# Mutating an antibody Fv against the regulator BetI

The binder covered a largely helical surface near the N-terminus of BetI, an HTH-type transcriptional regulator from Pseudomonadota. This surface combined exposed isoleucines and tyrosines, charged side chains and a short polar loop. All structures and binding effects described here came from calculation, and none from experiment.

Target: MGRKNIKLIRKQELIQASITAIYRHGFADLTVNQIAQDAETSTGSIHYYFGGKEALLEATMRHLLSRLHDAAVSRLSGLSQPTERLEAVVLANFDETFMSIETCRVWTQFWAYAPYHQGLSRLQKLNKARVRSNLAAELKQLFPEQSVNAMVGAVQAFMDGVWVQAAQSQHEPDLVHIQERAREFLAHSLSLRAITAE

Starting Fv: VH: DVQLQESGPSLVKPSQTLSLTCSVTGDSVSSKAWSWIRKFPGNRLEYMGYVSPSGIIFYNPSLKSRISITRDTSKNQYYLDLNSVTTEDTATYYCANRAGAYWGQGTLVTVSA VL: DIVLTQSPATLSVTPGNSVSLSCRASQSVFEDLHWYQQKSHESPRLLIKFASKLVSGIPSRFSGSGSGTDFTLSINSVETEDFGMYFCQQSFDVLRTFGGGTKLEIK

Structure prediction before any mutation:
């Protein structure tokens, strides 16, 4: 293992410690000392590898975005039909490799605080734009053009609502149940398209 | 109280695999980072590697691909495998948590034909 | 690799006197430097973590100081149970390394 790989392992450990620290202590009271304590390192190590708390939190949010992207790519693999691809994009948000009580609570705190922190705000805007683009790419093939923006908004609101409710629970999310509800939501949306197209 | 105990052979032949077990009591093997450390004749200590609670693994590059660290939550144990040993691998082997608060008693392993 | 150089290699002291043991790192390890004691036929025992934090249960005659590259372990009024090997260890790098040790022996 070369020096580059050793440095990457250390960065990964600090990102994991940030996720744990946000989950345990909440974002509002989070300090560099708490992150360092969970990572079994000094605050100097955090400044060395990332430059400070804000940069580490940005790297943490970017890491979570990368996990969501990987889930989406995996679920889209081999699918060509718009209905199937739409389902894959939505279910990526509820993928077992991404969604947990920990990520639900961490992610929703980033949503709440992002407007007040320039770097996190930029990442949140990029995420929303990426999700919107992925949804629109399939919805354009399934709905009239004038309905696509409204449908993107409805699907985004549904996904965000599920995450907020899961973050407020005391238990791990029931991913089978959540995925079933997501499929039902999409099926009902497509049924309404057929009715109005007459 | 957390306690660690190493077990395994005290004698291994060159080219074979050295396999050690660390039994953990008083805590879950999945709740802490766990490491293997060895002490050579002449009092030189070498950090061999560790596994984190989240499953991040580190191996000392000097051991290249010879080392493997794994864990079994059902038995509350973690393991060291060191392949293709030579007489230079003769040492006292310790299991410990990564923070260094808890250590096993150590087990001397001699590599000899 | 971060090399830790301990000095002296051997330190002879009469019980009741105070001593200081040195550890120098080949590059900054910030405060990520820890001190261990190892007596004959025993496992290492953590004394000081993060340069200066005394571990619970360790006598207050032990103290640590330093940051960056230069670190010191101090023992005020050495007792007969304190004789043995002392090692420093850094955890700044993922590849943790130990110093070569200082043997504390009776004069």

HC and LC mark the antibody's heavy and light chains, each numbered sequentially rather than by an antibody scheme. Residues without a chain label belong to BetI. The starting Fv served as the first lead.

1. The first design combined HC Y50→V / LC F50→A / LC F92→R. HC Y50 had hydrogen-bonded to E13, LC F50 had rested on E40 and T41, and LC F92 had lain against S45 and Y48 while its backbone bonded to R10. Predicted binding was far weaker, and no reliable pose emerged. Removing three aromatic rings probably cost too much contact surface, though no single mutation could be blamed.

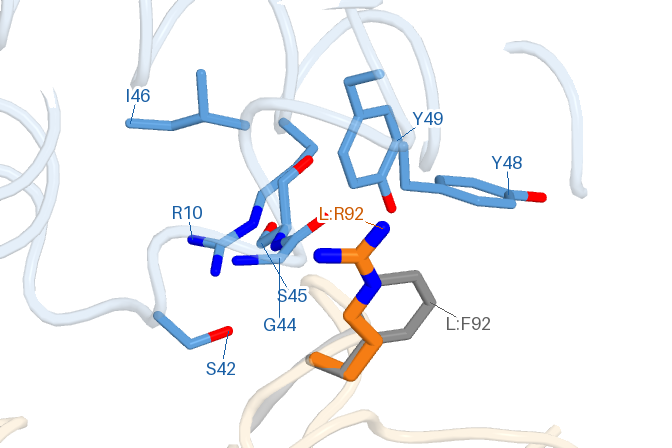
LC F92→R, laid onto the earlier design's pose near R10, S45, Y48 and Y49, with the old side chain gray, the new one orange and target residues blue. Here and below, any dashes link polar atoms that lie close in one sampled model; the text counts only contacts that most of the models share.

2. HC R98→N / LC F30→N / LC F92→I replaced an arginine that formed salt bridges with E13 and E40, a ring against G44 and Y48, and the ring against S45 and Y48. The design ranked far worse than the current lead. Its placement was uncertain, but a short, neutral asparagine could plausibly replace neither the arginine's charge nor a phenylalanine's flat face.

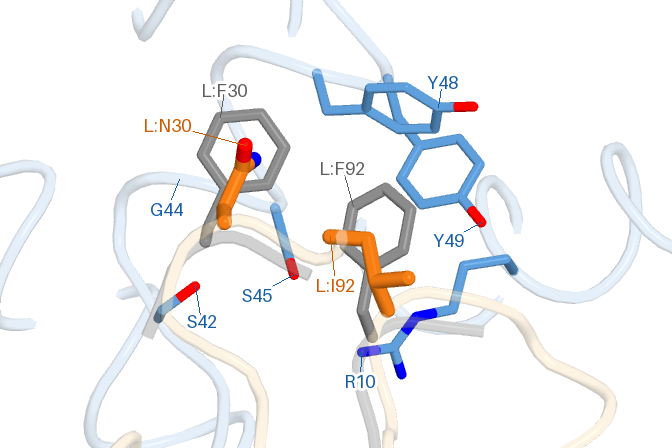
LC F92→I / LC F30→N near target R10, G44, S45, Y48 and Y49.

3. In HC I56→G / LC S91→N / LC R96→N, the isoleucine had contacted Q12 and E13, the serine's backbone had bonded to R10, and the arginine had sat near that same positive residue. This was expected to be a much weaker binder, and it had no dependable pose. Any relief of charge repulsion was apparently outweighed, perhaps by lost packing at HC 56 or crowding at LC 91.

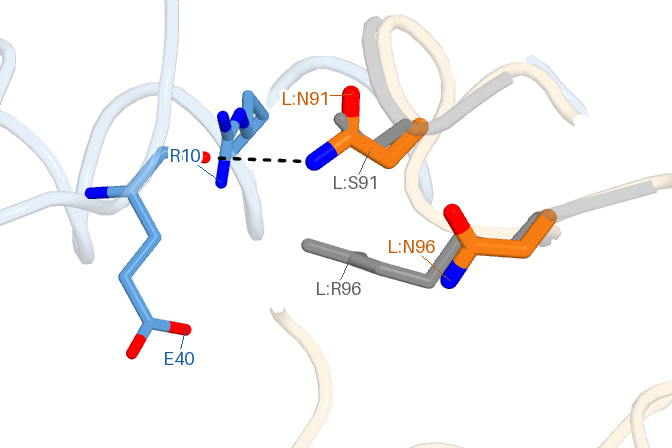
LC S91→N / LC R96→N with target R10 and E40.

4. Next came HC I57→Y / LC S91→E / LC F92→Q. HC I57 had only grazed I9, while both LC residues held R10 through their backbones and LC F92 also covered S45 and Y48. Predicted binding was again far weaker. With no trustworthy pose, the cause stayed open; a glutamate at LC 91 might have been repelled by nearby E40.

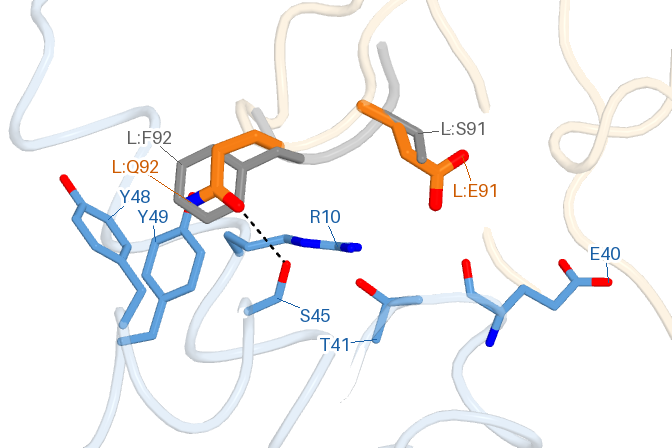
LC F92→Q / LC S91→E near target R10, E40, S45 and Y48.

5. LC F92→I was tested alone, changing the CDR-L3 residue that met R10, S45 and Y48. It ranked worse. Isoleucine still touched S45 and Y48, but its backbone bonded to Y49 instead of R10. LC D32 also lost its packing on T41 and S42 and its bond to the S42 backbone. A side chain that branches close to the backbone may have shifted the light chain's seating.

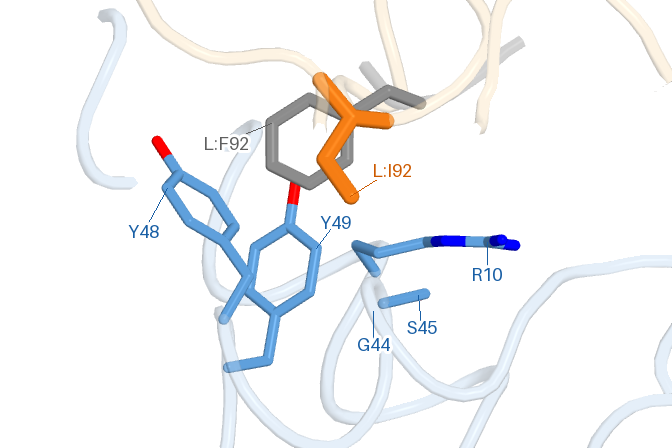
LC F92→I with target R10, S45, Y48 and Y49.

6. HC R98→K / LC F30→E / LC F50→S altered the bridge to E13 and E40, the ring on G44 and Y48, and the ring on E40 and T41. The expected result was a far weaker binder, whose position could not be settled. Lysine preserved the charge but lacks arginine's broad hydrogen-bonding group, and two rings had become polar residues. Either could have mattered.

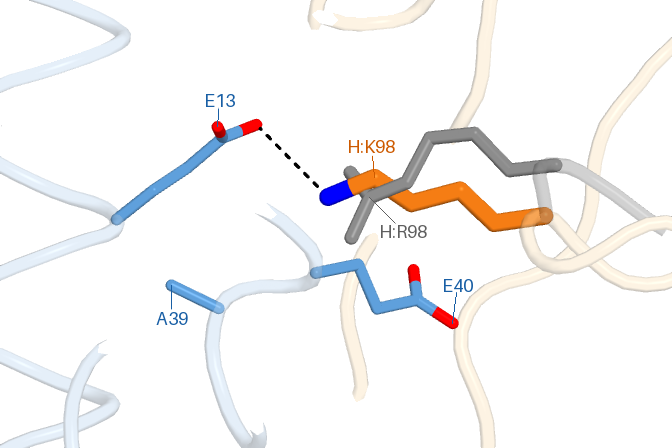
HC R98→K with target E13, A39 and E40.

7. The mutations LC D32→S / LC F92→L / LC D93→N affected an aspartate hydrogen-bonded to T41 and S42, the phenylalanine by R10, S45 and Y48, and an aspartate that brushed I6. The design ranked far worse and lacked a credible pose. Losing LC D32's hold on the target loop was a plausible cause, though it was not isolated.

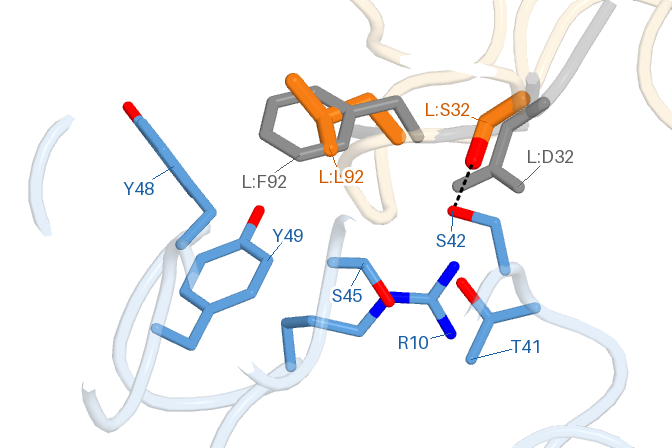
LC F92→L / LC D32→S near target R10, T41, S42, S45 and Y48.

8. HC R98→A / LC F92→V / LC R96→K changed the partner of E13 and E40, the ring over S45 and Y48, and the positive charge beside R10. Predicted binding was weaker. Neither the alanine nor the lysine made lasting contact, and the valine kept only a backbone bond, now to Y49. LC F30 picked up S45, while LC V94 left R10. The missing salt bridges and reduced packing probably both contributed.

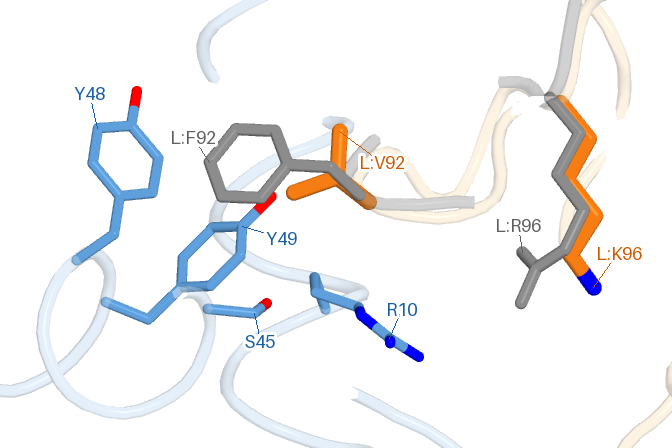
LC F92→V / LC R96→K with target R10, S45, Y48 and Y49.

9. In HC R98→K / LC F50→Y / LC D93→M, the old residues had respectively bridged E13 and E40, leaned on E40 and T41, and skimmed I6. This design ranked far worse, with no clear binding position. It was another loss involving HC R98, hinting that charge alone was insufficient, although the added hydroxyl at LC 50 or the lost acid at LC 93 could also have been responsible.

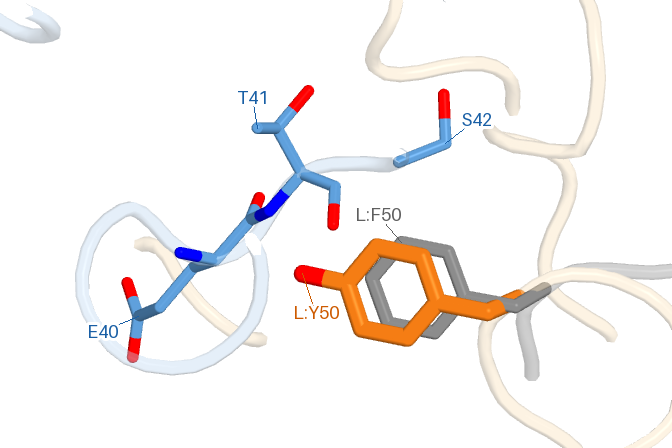
LC F50→Y beside target E40, T41 and S42.

10. LC V94→A shortened a CDR-L3 side chain that sat against I6, I9 and R10. Predicted binding was stronger, and this became the current lead. Alanine touched those residues only lightly, but LC L95 now reached I6 and the LC F92 backbone gained a bond to Y49. The smaller residue probably let its neighbours settle closer to the target.

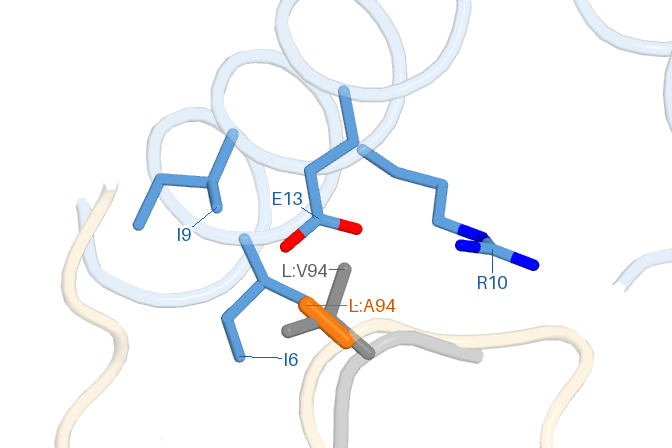
LC V94→A with target I6, I9, R10 and E13.

11. On that lead, HC S54→H / LC F92→L / LC L95→N replaced a serine touching Q16, a leucine touching I6, and the ring on S45, Y48 and Y49. The design ranked better, and all three mutations were carried forward. Histidine stayed on Q16, while asparagine scarcely reached I6. Leucine retained S45, Y48 and the backbone bonds to R10 and Y49, perhaps because, like phenylalanine, it branches farther out than isoleucine or valine. HC F58 and LC D93 gained packing on I6, and LC A94 on R10. LC R96 moved away from R10, but the LC S91 bond to R10 and LC D32 packing on T41 were lost. The gain could not be assigned to one mutation.

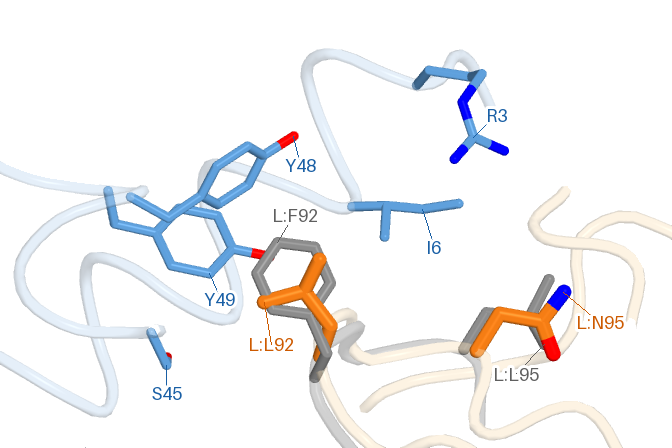
LC F92→L / LC L95→N with target R3, I6, S45, Y48 and Y49.

12. HC S52→G / HC F58→R / LC N95→L changed a ring lying on I6 and I9 and two residues at the fringes of E13 and I6. This was expected to be a much weaker binder than the current lead. Arginine kept only I9, and the glycine and leucine made no stable contact. HC P61 lost I6, and LC A94 lost I9 and R10. A charged group probably suited this hydrophobic patch poorly.

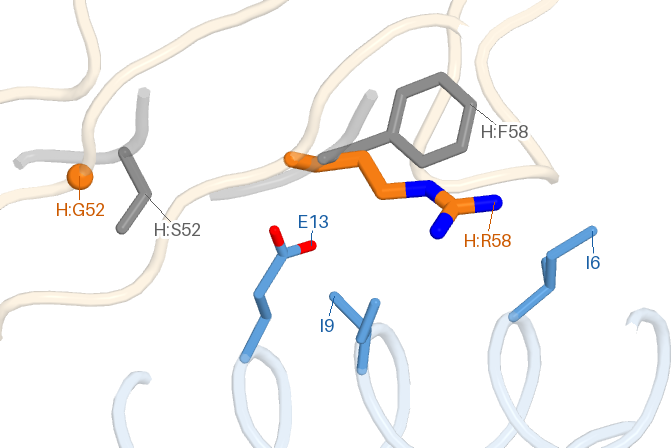
HC F58→R / HC S52→G with target I6, I9 and E13.

13. HC H54→G / HC A99→L / LC A94→V altered the histidine on Q16, an alanine at the edge of E40, and the alanine on I9 and R10. Predicted binding was weaker. Glycine gave up Q16, leucine still hardly met E40, and valine contacted I6 as well as I9 and R10. The result fitted the preference for alanine in design 10, though losing the histidine may also have hurt.

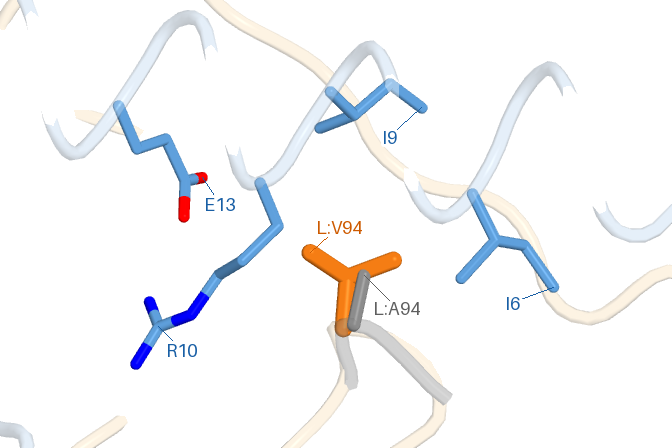
LC A94→V with target I6, I9, R10 and E13.

14. LC D93→E lengthened an acid that, in the current lead, formed a salt bridge with R3 and rested on I6. The design ranked about the same and was not kept. Glutamate preserved both contacts, suggesting that either length of acid could reach the flexible arginine.

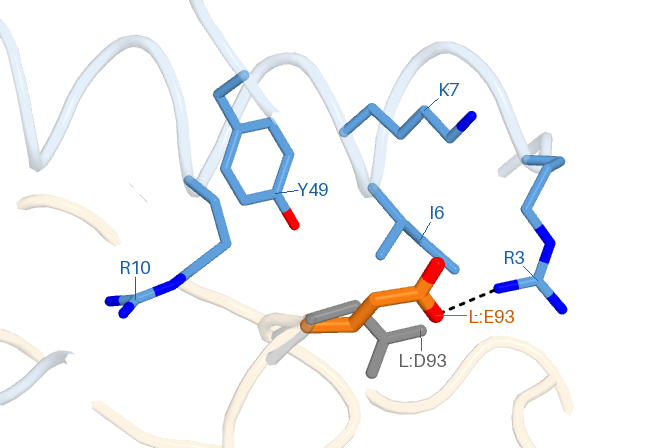
LC D93→E with target R3, I6 and R10.

15. HC P53→K / LC S91→G / LC D93→E changed a proline without steady target contact, a serine just within reach of R10, and the acid on R3 and I6. Predicted binding was stronger, making this the current lead. Lysine formed a salt bridge with D38 despite lying near positive R24. The glycine backbone bonded to R10, and glutamate kept R3 but left I6. HC R98 gained a bond to the A39 backbone and LC D32 regained T41, while LC R96 again approached R10. Since LC D93→E had been neutral alone, the other two mutations were likelier sources of the gain.

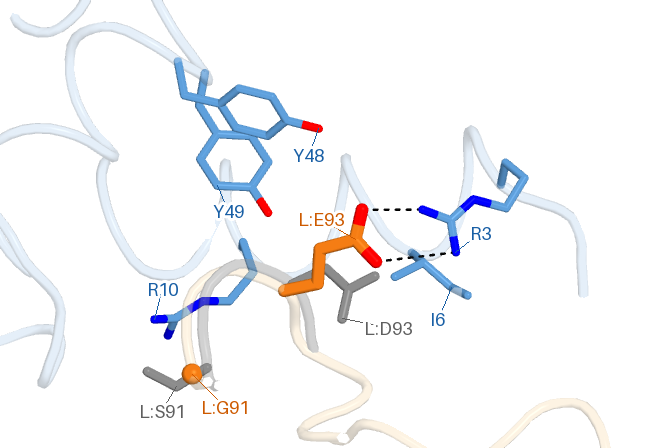
LC D93→E / LC S91→G near target R3, I6 and R10.

16. LC G91→S restored serine where the glycine backbone had bonded to R10. Predicted binding was essentially unchanged, so the lead kept glycine. Serine made the same bond, and LC R96 no longer lay close to R10. Glycine thus seemed dispensable, pointing to HC K53 and its bridge to D38 as the main benefit in design 15.

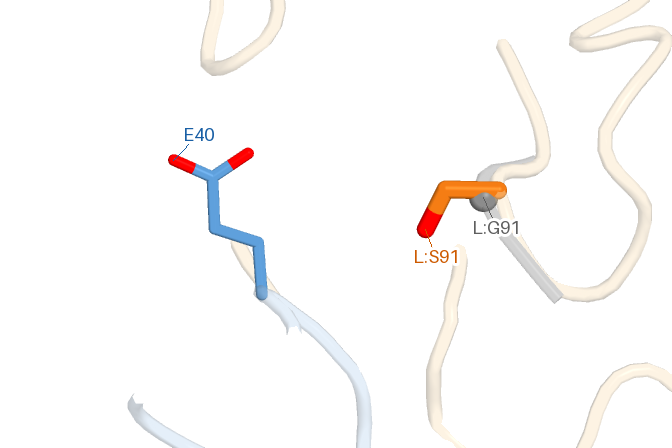
LC G91→S near target E40.

Design 15 was the best overall, ranking far better than the start with a confidently predicted interface. It carried HC P53→K / HC S54→H / LC S91→G / LC F92→L / LC D93→E / LC V94→A / LC L95→N.

Final Fv: VH: DVQLQESGPSLVKPSQTLSLTCSVTGDSVSSKAWSWIRKFPGNRLEYMGYVSKHGIIFYNPSLKSRISITRDTSKNQYYLDLNSVTTEDTATYYCANRAGAYWGQGTLVTVSA VL: DIVLTQSPATLSVTPGNSVSLSCRASQSVFEDLHWYQQKSHESPRLLIKFASKLVSGIPSRFSGSGSGTDFTLSINSVETEDFGMYFCQQGLEANRTFGGGTKLEIK

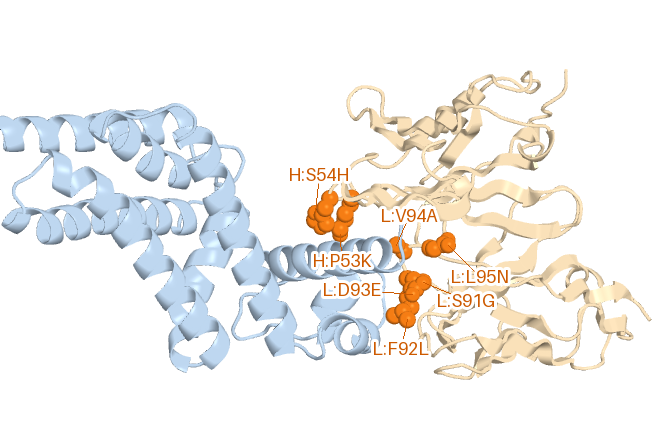
The final complex, with the target pale blue, the binder pale orange and side chains that differ from the start as orange spheres.

The predictions favored matching BetI's charges: arginine at HC 98 for E13 and E40, lysine at HC 53 for D38, and either acid at LC 93 for R3. They also favored keeping HC Y50 bonded to E13 and LC D32 bonded to T41 and S42. Nonpolar contact came from HC F58 on I6 and I9, HC I56 on Q12 and E13, LC F30 on G44 and Y48, and LC F50 on the target loop. Most of these positions were changed only in combination, so their individual importance remained inferred.

In CDR-L3, whose backbone held R10 and Y49, the predictions favored glycine or serine at LC 91, leucine or phenylalanine at LC 92, and alanine at LC 94. They argued against isoleucine at LC 92 and probably valine too, against valine at LC 94, and, less directly, against replacing HC R98 or trading interface rings for small or charged side chains.